Substitutions in a nanobody against a Microbacterium zinc finger protein

The target is a DksA/TraR C4-type zinc finger domain-containing protein from Microbacterium, and the binder is a 113-residue nanobody. All structures and outcomes here are computed rather than measured, so statements about binding rest on predicted complexes.

Target sequence: MSVDTAFSSAPTVDYTRTRQFLQKELEEREAAIRESRPTSAPNVDPVSWATSQATQRVIDQITAALERIDAGTYGRCIRCRGPIVAARLEIMPYAENCIDCQRDVDRR

Starting nanobody: QVQLQESGGGLVQPGGSLRLSCAASGTIFSLSTAGWYRQAPGKERELVASITSSGILVYAESVEGRFTISRDNVKNTLYLQMNSLKPEDTAMYYCRDRSSNSWGQGTQVTVSS

Co-folded model of the target and the binder:
Amino acid sequence: MSVDTAFSSAPTVDYTRTRQFLQKELEEREAAIRESRPTSAPNVDPVSWATSQATQRVIDQITAALERIDAGTYGRCIRCRGPIVAARLEIMPYAENCIDCQRDVDRR
Amino acid sequence: QVQLQESGGGLVQPGGSLRLSCAASGTIFSLSTAGWYRQAPGKERELVASITSSGILVYAESVEGRFTISRDNVKNTLYLQMNSLKPEDTAMYYCRDRSSNSWGQGTQVTVSS
Repeated sequence: MSVDTAFSSAPTVDYTRTRQFLQKELEEREAAIRESRPTSAPNVDPVSWATSQATQRVIDQITAALERIDAGTYGRCIRCRGPIVAARLEIMPYAENCIDCQRDVDRR
Repeated sequence: QVQLQESGGGLVQPGGSLRLSCAASGTIFSLSTAGWYRQAPGKERELVASITSSGILVYAESVEGRFTISRDNVKNTLYLQMNSLKPEDTAMYYCRDRSSNSWGQGTQVTVSS
């Protein structure tokens, strides 16, 4: 397991492998939500609905990460605009915040 | 059959504002990630702004703070409010719906003194 110390998000950084990974994750989760969609109202089956909503939130995060690659802002924190360290992106490629800003969001 | 129709482009002076609209049929914006792309002559099409189904926003660095994307779920319409326009914003602007991978025909924005 390697730690990448490159903190810069230069315009020439190639995110082809990251894009492919995110696209695959997106397709798998979209397929999973189609196979397990709730058939009852939320007040009748709240657990099934909570699971579906959680999966949809991750789908949105992955999609937003793919859009950030297209926008040229992938790897930058959306709160402070600083770099997101590579080790964090390796664990969670759809992360939006650097660890410090994420800590602030979670504290609320 | 998905149809996306852009409107609101035009000629404007630097510092001016325009509001782009994209009306959709055959797809529902609130169930998709949808956005605005632009293409200037001799350049590749680039993302300007997008909004996911749950409301996560993405902006190109060059437009952040000046442009605002929004969605009217009742009218099934996507908007781009463009303020403080610069000559480098001159481009053909396209509406995109990711779920259907559909594009509009585009609306021209020209920022010139």

Residues are numbered sequentially along each chain, not by an antibody scheme. The starting design sits on a target helix, mainly through CDR2. Binder S53 and S54 hydrogen-bond to target D60, while binder T52, I56 and V58 lie along the stretch from D60 to R68. Target E67 takes a hydrogen bond from binder S50 and a salt bridge from R98 in CDR3. T33 in CDR1 and framework L47 add packing nearby. Each trial alters the best design so far, called the template.

Trial 1. S50P, S54D and I56T replace the serines bonded to target E67 and D60 and an isoleucine resting on D60, Q61 and A64. The predicted call is reduced binding. The variant has no reliable placement. Proline lacks a hydroxyl and aspartate could repel D60, but no single substitution can be blamed.

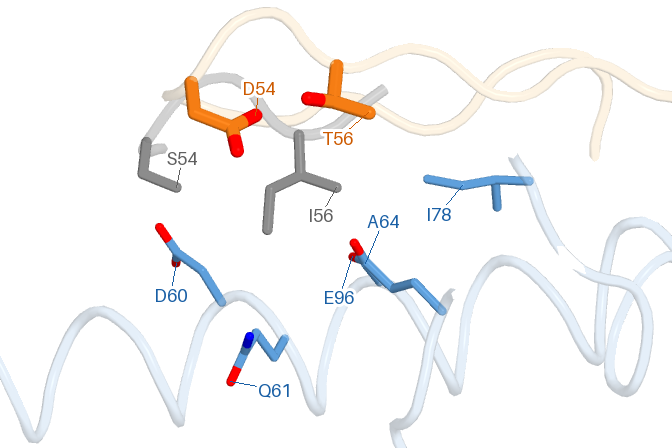
I56T and S54D are overlaid on the template's pose near target D60, Q61 and A64, with old side chains gray, new ones orange and target residues blue. The close-ups each come from a single predicted structure, whose polar contacts are dashed; the text follows the consensus of the predictions, so the two can differ.

Trial 2. T52N changes a threonine that lies against target D60 and A64. The modelled complex appears less stable than the template's. No dependable pose emerges. Asparagine's polar amide probably suits the small nonpolar patch at A64 poorly.

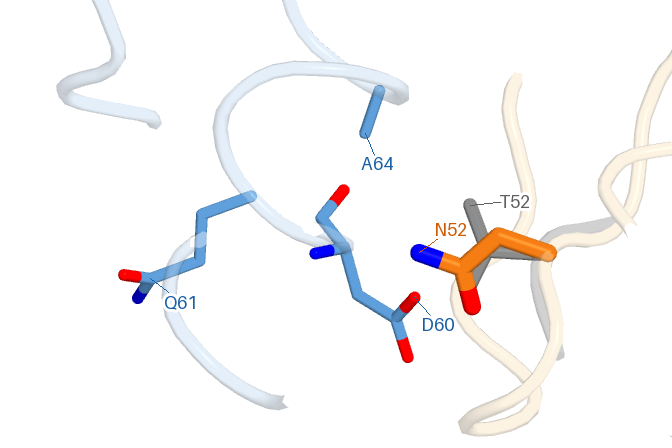
T52N is overlaid on the template's pose beside target D60, Q61 and A64.

Trial 3. S53N, I56V and R98M alter the serine bonded to target D60, the isoleucine over D60, Q61 and A64, and the arginine paired with E67. Once they are made, the predicted interaction is undermined. The binding position becomes uncertain. Methionine cannot form the salt bridge and valine offers less surface, though these effects are not separated.

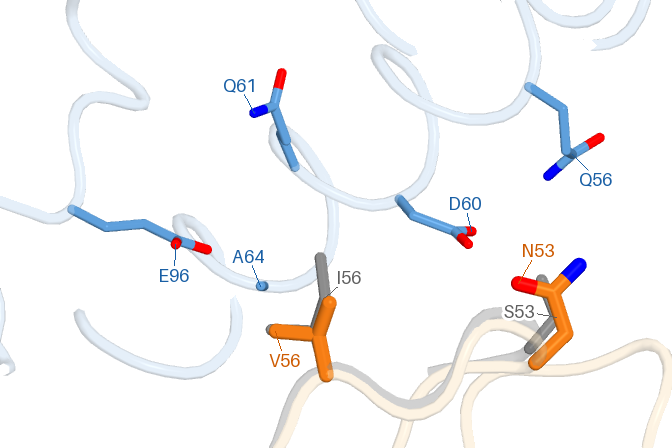
I56V and S53N are overlaid on the template's pose near target Q56, D60, Q61 and A64.

Trial 4. S50E replaces the serine that touches and hydrogen-bonds to target E67. Under this variant, interaction is predicted to be disfavoured. The nanobody finds no convincing seat, plausibly because a hydrogen-bond donor has become a negative charge facing another.

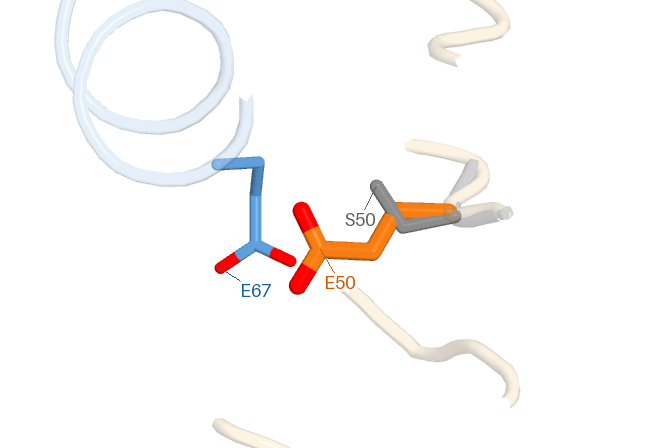
S50E is overlaid on the template's pose beside target E67.

Trial 5. I56L swaps the isoleucine on target D60, Q61 and A64 for its isomer. The template is expected to remain the better binder. The variant's placement is unreliable. Since leucine is similarly hydrophobic, side-chain shape seems to matter here in this pose.

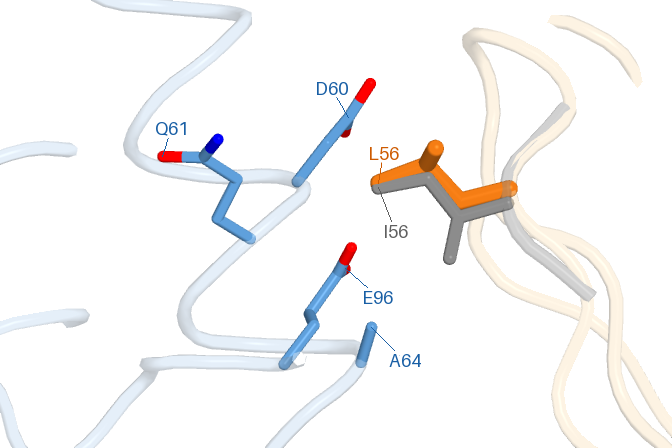
I56L is shown with target D60, Q61 and A64.

Trial 6. S53R lengthens the serine that hydrogen-bonds to target D60. The predicted call is essentially unchanged binding, and the template stays. Arginine instead lies against target Q56 and hydrogen-bonds to it, so one polar contact apparently compensates for the other.

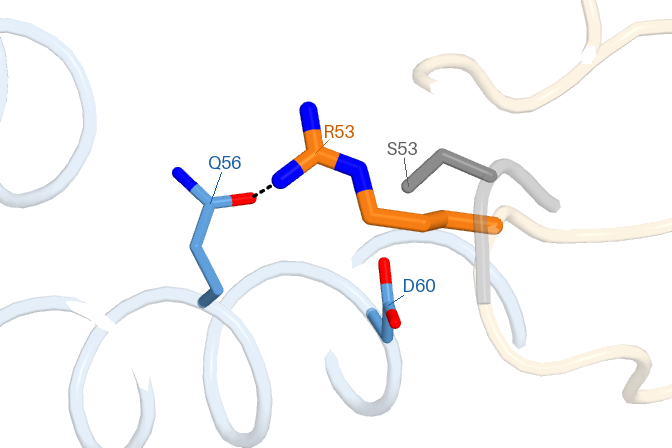
S53R is shown with target Q56 and D60.

Trial 7. I56N puts an amide where isoleucine meets target D60, Q61 and A64. The computed complex appears less stable than the template's. No trustworthy pose results. As with leucine, the likely cost is isoleucine's particular fit to the helix.

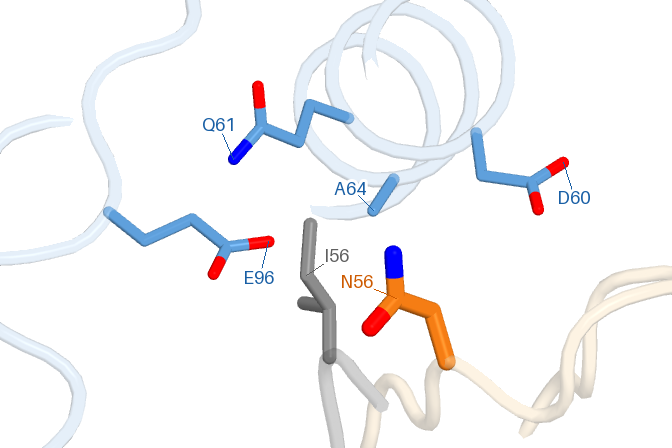
I56N is shown with target D60, Q61 and A64.

Trial 8. T52F places an aromatic ring where threonine touches target D60 and A64. Once it is made, the predicted interaction is strengthened, and this becomes the template. F52 keeps those partners and extends to target T63 and E67. Binder T33 gives up T63 and E67, and binder L47 leaves target A71. The broad ring probably covers this helix face better than threonine or asparagine can.

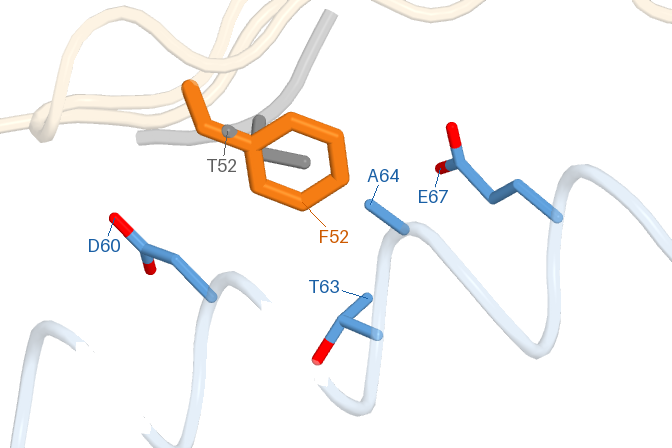
T52F is shown with target D60, T63, A64 and E67.

Trial 9. S50A, F52N and S54N change the serines bonded to target E67 and D60 and the ring spanning D60, T63, A64 and E67. Interaction is predicted to be strongly disfavoured. The complex has no well-defined arrangement. Losing the ring is a reasonable suspect, given trials 2 and 8, but both hydroxyls disappear too.

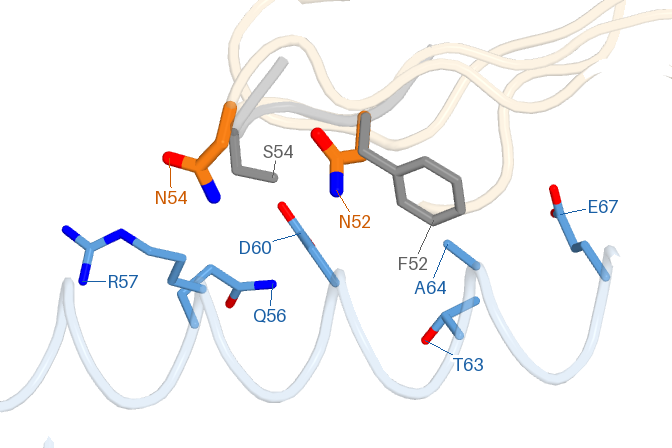
F52N and S54N are overlaid on the template's pose near target D60, T63, A64 and E67.

Trial 10. S32L, T33S and S99A involve two serines without steady target contact and a threonine that only grazes target D60. The template is expected to be outperformed, and all three substitutions are carried forward. None of the new residues touches the target consistently, and binder R98 loses its packing against target T63. The contacts do not explain the gain.

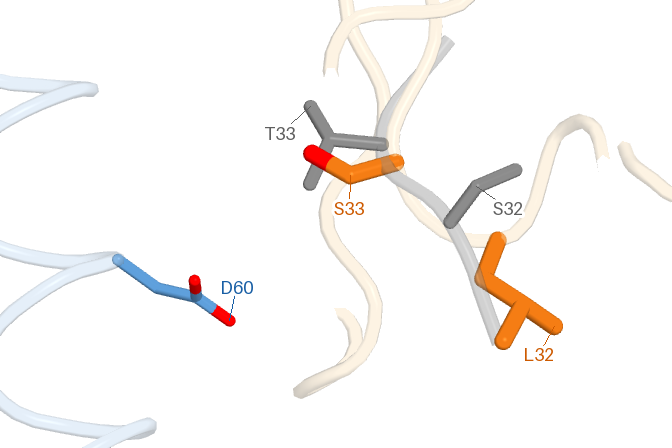
T33S and S32L are shown with target D60.

Trial 11. S53V, I56K and R98I replace the serine bonded to target D60, the isoleucine on D60 and Q61, and the arginine paired with E67. The predicted call is enhanced binding, giving a new template. The pose shifts. V53 rests on target Q56 and I59, while K56 only brushes D60. I98 lies against target L26 and T63, and its backbone bonds to Q23. Binder L32, S33 and A99 now reach target R34, E30 and L26 respectively, while binder S54 and V58 lose packing on D60 and A64. Engaging this second helical stretch probably outweighs the lost salt bridge and reduces reliance on position 56, though credit belongs to the set.

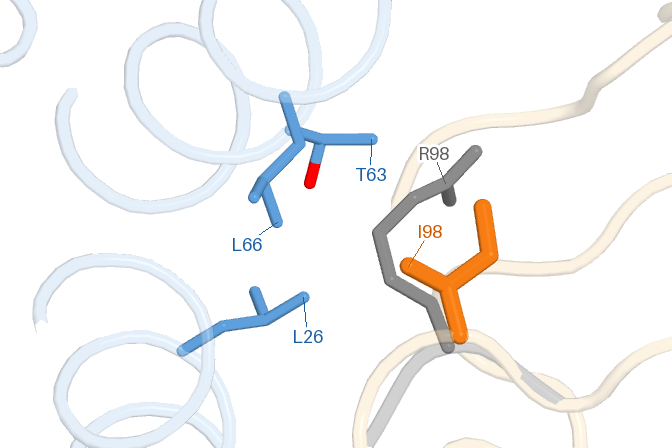
R98I is shown with target L26, T63 and L66, with the old binder laid onto the new pose.

Trial 12. F29L, F52L and V53F alter the ring on target R34, the ring across D60, T63, A64 and E67, and the valine on Q56 and I59. The modelled complex appears far less stable than the template's. Its geometry is unresolved. The leucines may cover too little, or F53 may crowd its site.

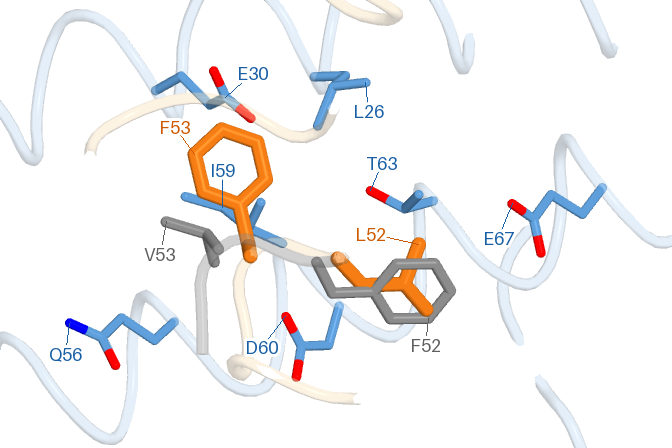
V53F and F52L are overlaid on the template's pose near target Q56, I59, D60, T63 and E67.

Trial 13. F52L, I98V and A99Y change the ring spanning target D60 to E67, the isoleucine on L26 and T63, and the alanine on L26 and E30. The last two also bond to target Q23 through their backbone. The predicted interaction is severely undermined. No credible pose remains. Thinner packing at 52 and 98 or excess bulk at 99 could each contribute.

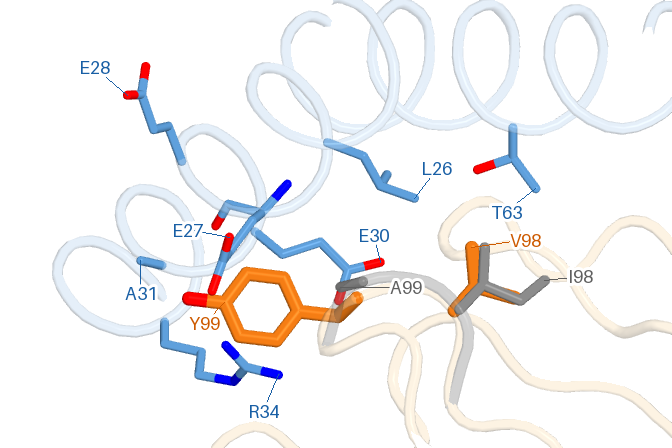
A99Y and I98V are overlaid on the template's pose near target L26, E30 and T63.

Trial 14. V53L slightly enlarges the valine against target Q56 and I59. Interaction is predicted to be heavily disfavoured. The pose moves, L53 has no lasting contact, and binder L32 comes off target R34. The starting pose tolerated even arginine here, so the template's shifted pose seems to demand a more compact shape.

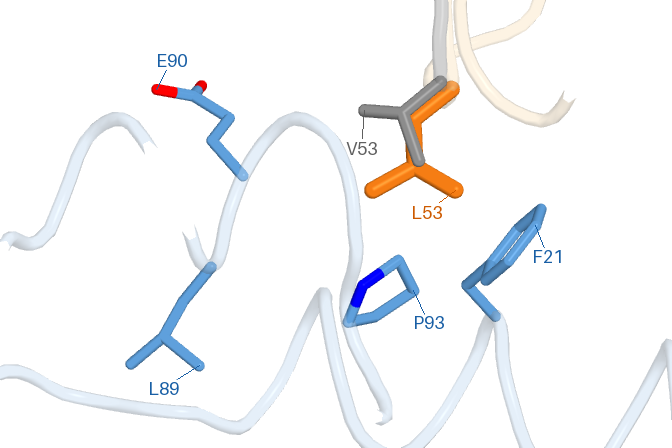
V53L is shown with target F21, L89, E90 and P93, with the old binder laid onto the new pose.

Trial 15. F29W enlarges the phenylalanine that lies against target R34 and bonds to it through the backbone. The template is expected to be the better binder by far. The variant cannot be placed reliably. Tryptophan is also aromatic, so its larger size or different shape is the likely problem.

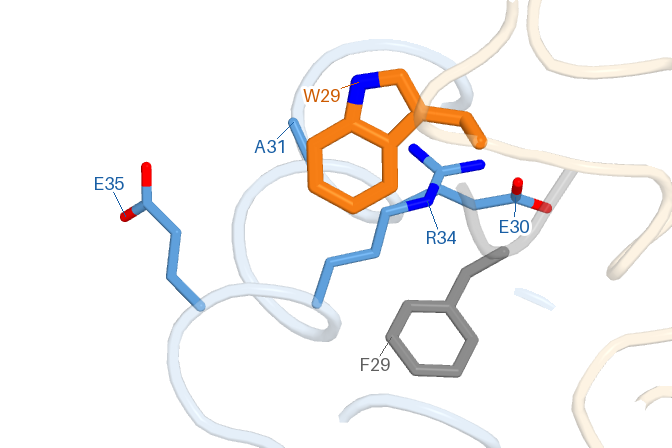
F29W is overlaid on the template's pose near target E30, A31, R34 and E35.

Trial 16. S30Y, L32E and A99Y replace a serine skimming target R34, the leucine on E30 and R34, and the alanine that touches L26 and E30 and bonds to Q23. The predicted call is greatly reduced binding. No clear pose forms. Binder E32 might repel target E30, and the tyrosines might not fit, but the causes remain entangled.

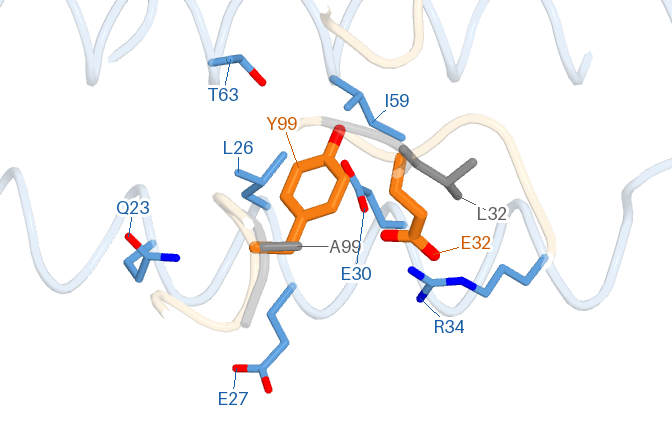
A99Y and L32E are overlaid on the template's pose near target Q23, L26, E30 and R34.

The best design overall comes from trial 11 and carries S32L, T33S, T52F, S53V, I56K, R98I and S99A. It is predicted to bind far better than the start, with moderate confidence in the modelled interface.

Final nanobody: QVQLQESGGGLVQPGGSLRLSCAASGTIFSLLSAGWYRQAPGKERELVASIFVSGKLVYAESVEGRFTISRDNVKNTLYLQMNSLKPEDTAMYYCRDIASNSWGQGTQVTVSS

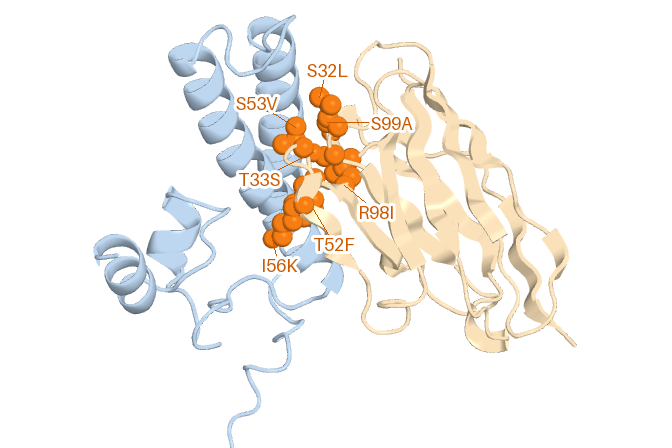
The final complex shows the target in pale blue and the binder in pale orange, with side chains that differ from the start as orange spheres.

For this target, the predictions favor a binder that spans two helical stretches, Q23 to R34 and Q56 to E67. On the latter, they favor a broad ring at binder position 52, the only gain traced to a single substitution. Around it sit compact V53 against target Q56 and I59, and small hydroxyl donors, S50 and S54, facing target E67 and D60. Binder L47 also leans on E67.

On the other stretch, the favored design places F29 and L32 against target R34 and bonds S33 to target E30. Hydrophobic I98 and small A99 cover target L26 and offer their backbone to Q23, which binder N101 also touches.

The predictions argue against an acid at binder position 50, asparagine at 52 and, in the final pose, leucine at 53 or tryptophan at 29. Acids at 32 and 54, leucine at 52 and tyrosine at 99 also look risky, though they appear only in combinations. Preferences depend on the pose: isoleucine at 56 and the R98 salt bridge serve the starting arrangement, yet the best predicted design has neither.